Biochemist: How does a nanobody hold a surface where hydrophobic side chains lie among charges of both signs? That is the problem on this MobA-like NTP transferase domain-containing protein from Bacillaceae.

The target: MNDIGAIILAAGMSKRMGQPKQFLNLHGKPLFRHAVETAVHSGLRPVVVVGGEQTELLKEHTRDLPAIVIHNPNFAEGLSSSLKAGVKAIQDKVSATFIFLADQPFIPVMVVKRLRETYDMAKSKNIKIIRPRYASVPGHPVLFDAEIFPELLCIEGNQGAQQVIQQHLAELKYVDFDNPLWGADIDTPEEWQRYK

The starting nanobody: QVKLQQSGGGLVQPGGSLRLSCAASESISLSSLLGWYRQAPGNQRELVATILLKTLTDYADSVKGRFTISRDNAKNTVYLQMNNLEPGDTAVYYCNLYSRGSFEEEDDYWGQGTQVTVSS

Modelled complex:
């Protein structure tokens, strides 16, 4: 059985409300932990959390979960460097991986299950990327087949995987969900207050 | 090496209930993910329910409100209580124990499978 993994990008340096964003408390947990729990509960294996400056704190907040925290020493170079670090760590362990963002805590396990089922049915039709849309807005987590990993390892800048996705539109399948909250990120004090 | 021994299951009428059990040969760490999966003929194995620690649970939407996962640490056993069963719940059910704290350490153990059949 080939496993499908997860990479949670949690190396951001942005502060919100006087704290590093990924550690803001939401419903009794650090923000990033919601995405990690979803990945773990979805049966994804291994689950890799990519940290930057605060990697030891990430480890502290995940020691009771079957997840691995790694440090990206190049975290200051942007989102693409952290995605590359995650892909390097997981590439020989999985046949595909999901990419989660630490600031999107509302993704339910049902979404991940549906995306995985869609991938399993569509890979014989040369589909290599599965992406959710929440009320028609493309979001996370995005699944990449291992065939795409070499291209992910070559990305640069702050766009993450978007350049690779654009080069594989014929191999991309969207899955629609009608709840816009599930893809919401938390970026402002107003957003955090709405959901806390 | 951990062995997972399953029991329970069988034939049941729609609307009925069953309880599946999965006993581990060793103590189960609270940091392990315990889960129940099911596989109908011709389909891939699908996730049904998971439990972390004593109380952090999640369920597939198709079973939410009808199924309950629980664990008894003194007996090293995980349970799946299945209520209001439907013909679509017919499958072989597998328990799974998974943990991984590093790339060098992985525990991924599966039970032998238990048939559940819900007559139509």

Structural biologist: It has to cover the nonpolar patches while giving polar groups partners. Every structure, gain, loss and tie here is a computational estimate, not a measurement. Numbering is sequential along each chain, and all substitutions are in the binder.

Biochemist: Do L33N and L56F compromise recognition of the target?

Structural biologist: Yes, predicted recognition suffers badly. L33 in CDR1 rests against target V40, while L56 in CDR2 grazes target H41. The mutant cannot be placed reliably. Asparagine may be too polar for the valine, though either substitution could be responsible.

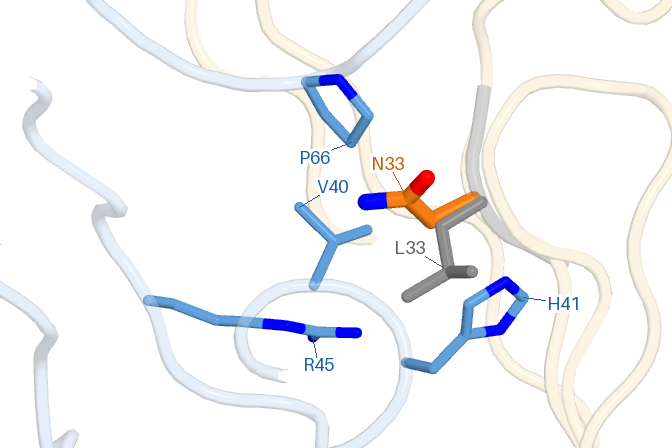
L33N overlaid on the earlier pose near target V40 and H41, with the old side chain gray, the new orange and target residues blue. In every panel, a dashed line is a polar contact in that particular model; the text follows the consensus of the predictions, so the two can differ.

Biochemist: Good or bad for binding: L52H with F103V?

Structural biologist: Very bad, by prediction, with no dependable pose. L52 lies against target H41 and L65, and F103 in CDR3 spans target V48, I68, A89 and K93. A more polar residue and a smaller one plausibly cover these patches less well.

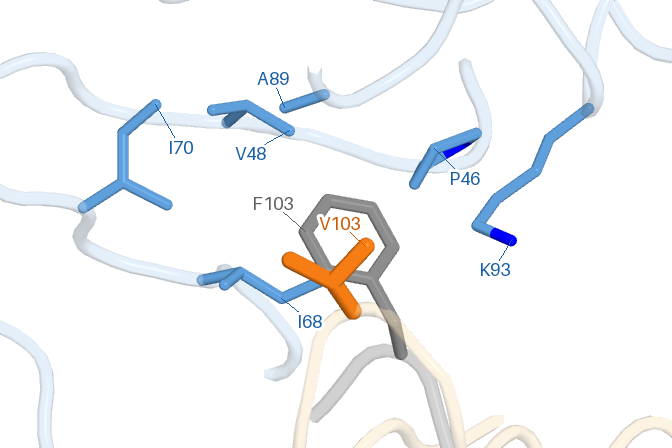
F103V beside target V48, I68, A89 and K93.

Biochemist: What happens to binding with S31N and D58N?

Structural biologist: It likely rises sharply, and this becomes the running best. S31 touches target D64; the longer asparagine also reaches L65. N58 keeps the aspartate's contacts with target H41 and V109, perhaps more comfortably without a charge. Elsewhere, two like-charge pairings disappear and one appears, so the credit cannot be assigned.

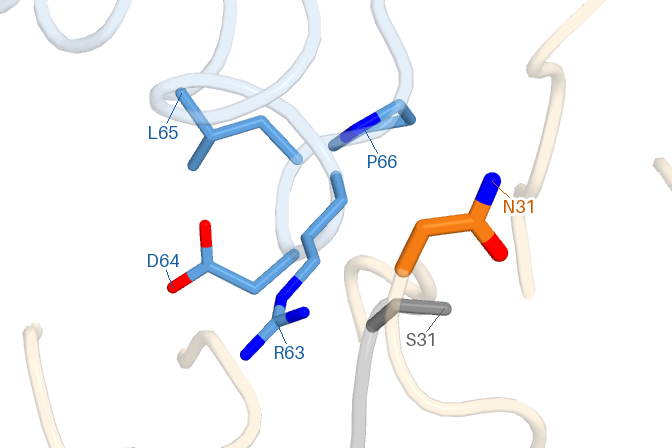
S31N beside target D64 and L65.

Biochemist: Compared with the running best, do N31S and F103V improve binding?

Structural biologist: No, predicted binding declines steeply. Serine gives up target L65. Valine keeps target I68 and K93 but loses V48 and A89. Binder E104 gains a salt bridge to K93, which apparently cannot offset the lost coverage.

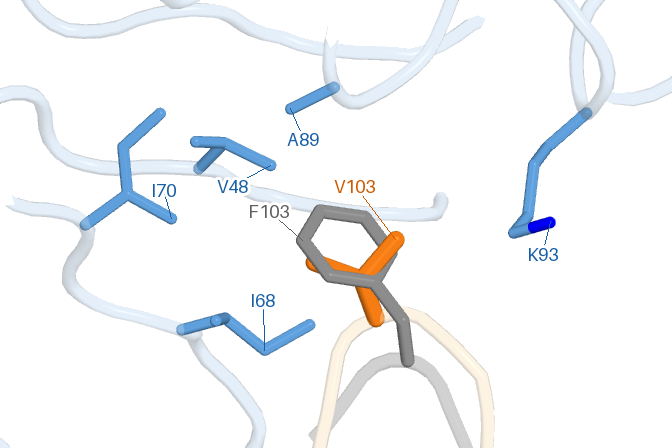
F103V with target V48, I68, A89 and K93.

Biochemist: So if I introduce G101L and S102I, does binding go down?

Structural biologist: Yes, a large drop is predicted, and the pose becomes uncertain. Both original CDR3 residues only brush target I68, with G101 also near A67. Bulkier side chains might disturb the loop, but such faint contacts do not explain the loss.

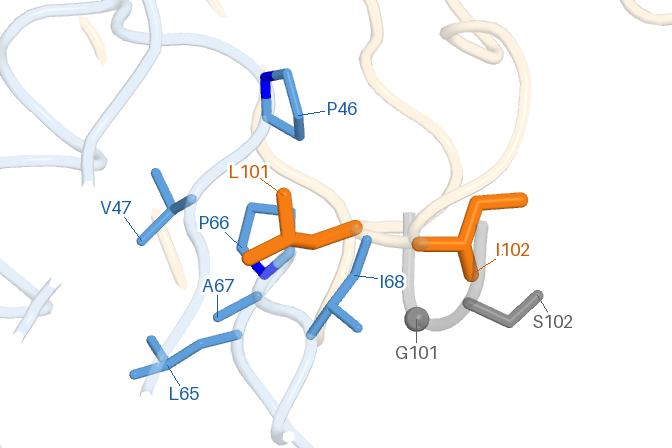
G101L and S102I overlaid on the earlier pose near target A67 and I68.

Biochemist: For T50D with N96D, which way does binding move?

Structural biologist: Far downward in the model, with no trustworthy placement. T50 hydrogen-bonds to target H41, and N96 to target R45. Aspartate looks attractive beside arginine, but burying carboxylates costs hydration, which may outweigh any pairing.

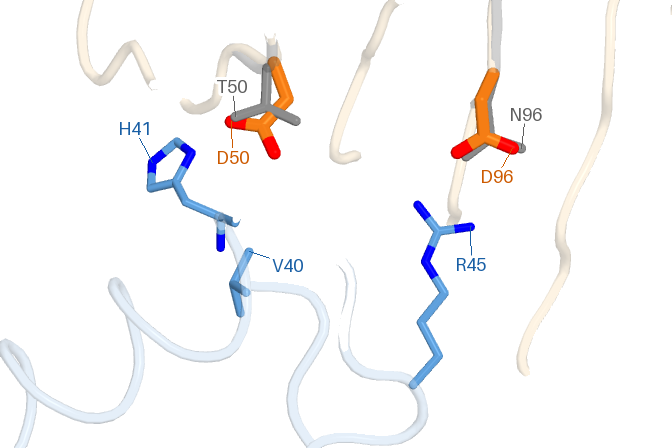
T50D and N96D overlaid on the earlier pose near target H41 and R45.

Biochemist: Do T50S, L52N and N58P compromise recognition?

Structural biologist: Yes, severely, in a prediction that settles on no clear pose. All three CDR2 positions contact target H41. Serine keeps a hydroxyl but loses a methyl, asparagine replaces a hydrophobic contact, and proline constrains the backbone. Any of these could loosen the fit.

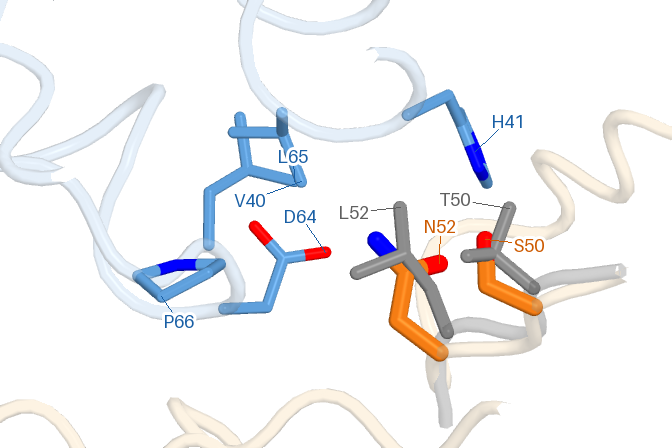
L52N and T50S overlaid on the earlier pose near target H41 and L65.

Biochemist: Good or bad: L30N, N58Y and S99M?

Structural biologist: Predicted to be very bad, with the placement in doubt. L30 and S99 merely skim target D64 and P66, respectively. N58 is more engaged, against target H41 and V109, where tyrosine may be too large.

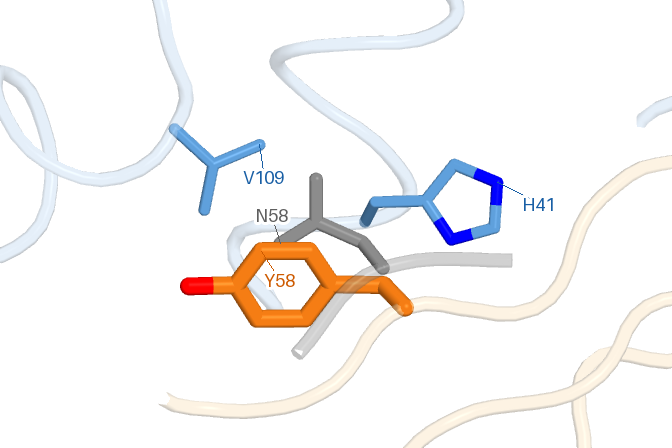
N58Y beside target H41 and V109.

Biochemist: What happens with L33D, Y98I and S102T?

Structural biologist: Binding likely falls a long way, and no convincing complex emerges. Aspartate would put a charge against target V40, and isoleucine removes the ring lying on target R45 and P66. Both seem costlier than altering the peripheral S102.

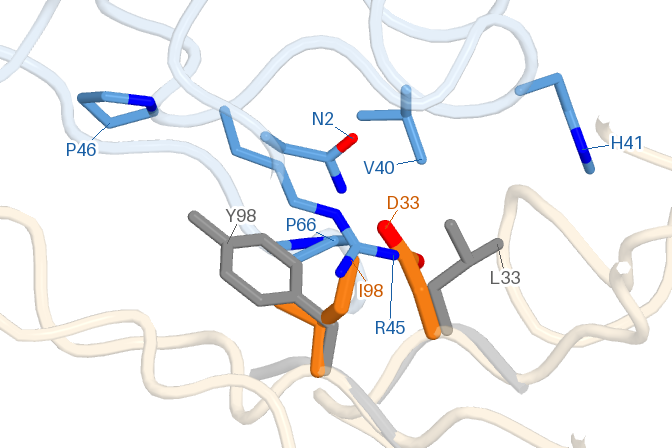
L33D and Y98I overlaid on the earlier pose near target V40, R45 and P66.

Biochemist: Do T50V and S99T improve on the running best?

Structural biologist: No, computed binding is much weaker and the pose unresolved. Valine mimics threonine's shape but lacks the hydroxyl for bonding to target H41. That suggests the bond matters, although S99T also adds branching near target P66.

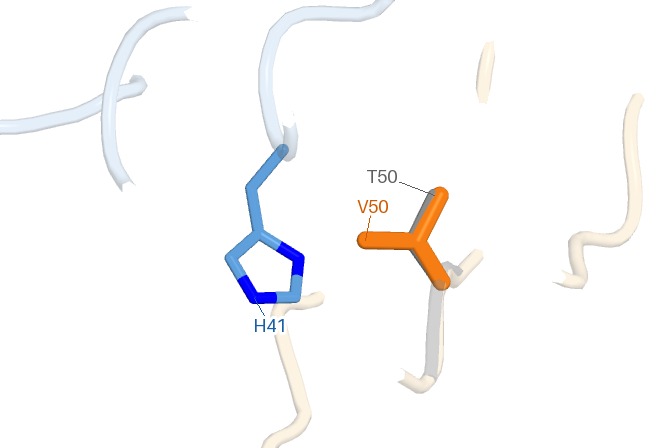
T50V overlaid on the earlier pose beside target H41.

Biochemist: If I introduce T57R and D108A, does binding go down?

Structural biologist: Yes, it is expected to drop heavily, and the nanobody sits differently. Position 57 moves from the edge of target H41 to the edge of Q19. D108's salt bridge to target R45 disappears, and alanine finds no lasting partner. That bridge may help set the orientation.

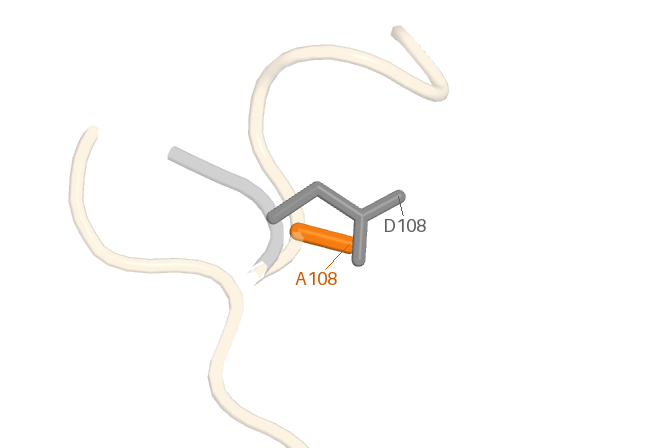
D108A with the old binder overlaid on the new pose, and no target residue close enough to draw.

Biochemist: Which direction for L30K, L56R and T57Y?

Structural biologist: No real change is predicted, so the running best stands. R56 turns marginal contacts into salt bridges with target E37 and D64, but also approaches the positive target R33, possibly cancelling the benefit. Positions 30 and 57 remain peripheral.

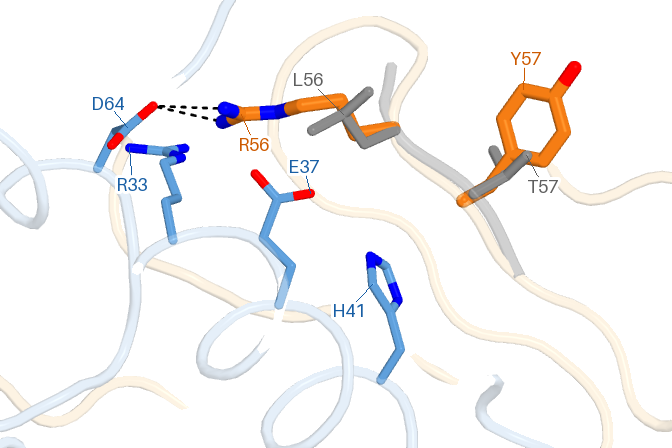
L56R and T57Y with target R33, E37, H41 and D64.

Biochemist: Do N31L, G101N and F103I compromise recognition?

Structural biologist: Yes, greatly, according to the model, which offers no firm pose. Leucine removes the amide beside target D64, asparagine replaces a flexible glycine, and isoleucine shrinks the side chain on target I68. These effects cannot be separated.

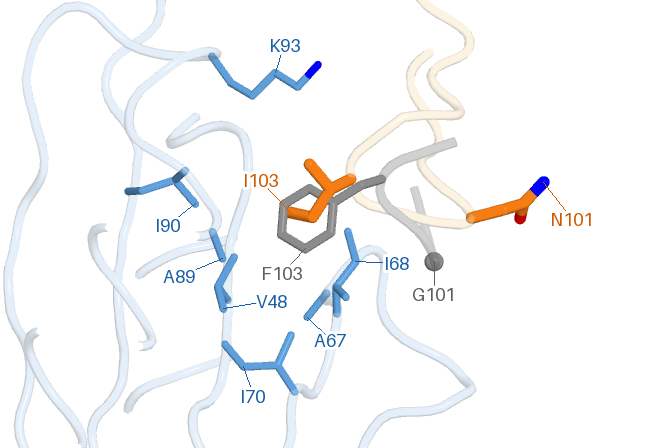
F103I and G101N near target A67, I68, A89 and K93.

Biochemist: Good or bad: R100A with F103I?

Structural biologist: Good, by prediction, making this the running best. A100 keeps target I68, loses P46 and a backbone bond to A67, and removes a positive charge near K93. I103 gives up target V48 and A89 but gains a backbone hydrogen bond to K93, while binder E106 picks up P46. Relieved repulsion may help, and the ring evidently is dispensable in this combination.

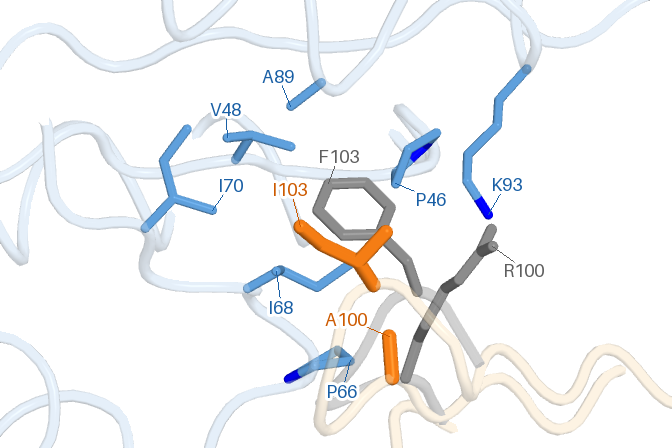
F103I and R100A near target P46, I68 and K93.

Biochemist: What happens with L30I, G101Y and E106Q?

Structural biologist: Binding likely goes up, and all three carry forward. Q106 keeps target P46 but surrenders a salt bridge to K93, which binder E104 takes over. A100 gains target P66, and I103 loses its backbone bond. I30 loosens its contact with target D64, and Y101 only grazes target I68, so a resettled CDR3 may be the explanation.

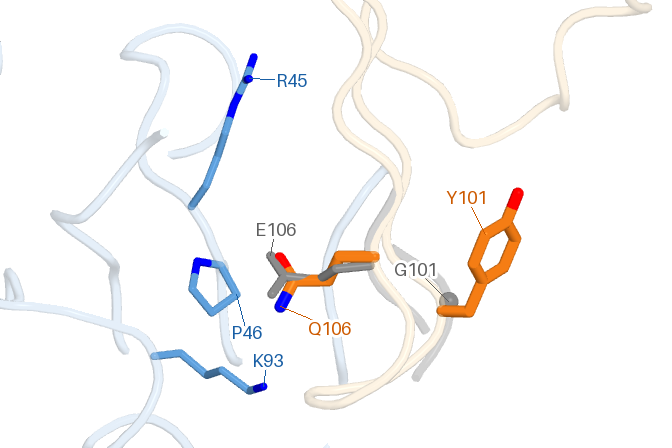
E106Q and G101Y near target R45, P46 and K93.

Biochemist: Against that running best, do I30R, L33I and Y98R improve binding?

Structural biologist: No, predicted binding declines sharply, leaving no credible pose. I30 is peripheral, but isoleucine at 33 reshapes the contact with target V40, and R98 would replace a ring with a positive charge beside target R45. Repulsion there is a plausible cause.

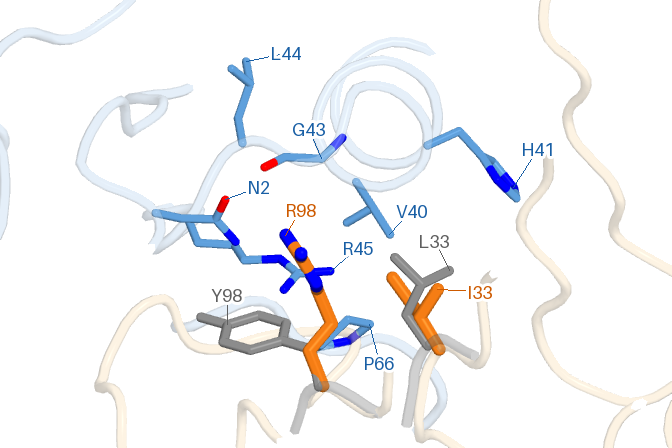
L33I and Y98R overlaid on the earlier pose near target V40, R45 and P66.

Biochemist: Which design is best overall?

Structural biologist: The one carrying L30I, S31N, D58N, R100A, G101Y, F103I and E106Q. Its modelled interface is confident, and it is predicted to bind far better than the start.

Its sequence: QVKLQQSGGGLVQPGGSLRLSCAASESISINSLLGWYRQAPGNQRELVATILLKTLTNYADSVKGRFTISRDNAKNTVYLQMNNLEPGDTAVYYCNLYSAYSIEEQDDYWGQGTQVTVSS

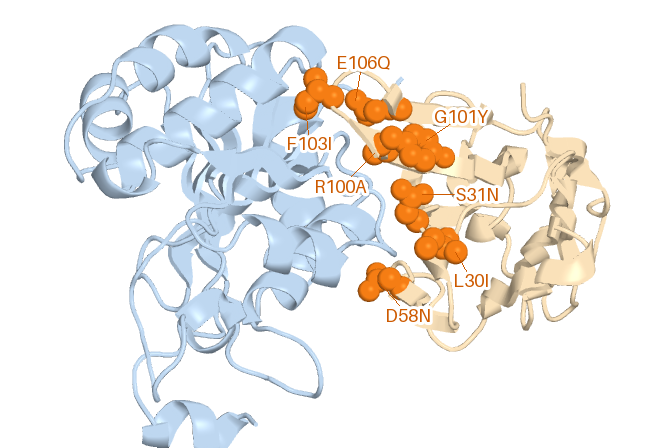
The final complex, with target pale blue, binder pale orange and side chains differing from the start as orange spheres.

Biochemist: What does this target want from a binder?

Structural biologist: The predictions favor leucines at 33 and 52 against target V40, H41 and L65, threonine at 50 bonding to H41, and neutral asparagines at 31 and 58. Around target R45, they favor hydrogen bonds from Y37 and N96, the Y98 ring and the D108 carboxylate. Over target I68, they favor small A100 alongside hydrophobic I103, with E104 pairing with target K93.

They disfavor polar replacements for those leucines, valine at 103, carboxylates at 50 and 96, and probably positive charges near target R45 or K93. Extra salt bridges at the rim bring no clear predicted gain. Since substitutions always come in groups, each single-position preference remains an inference.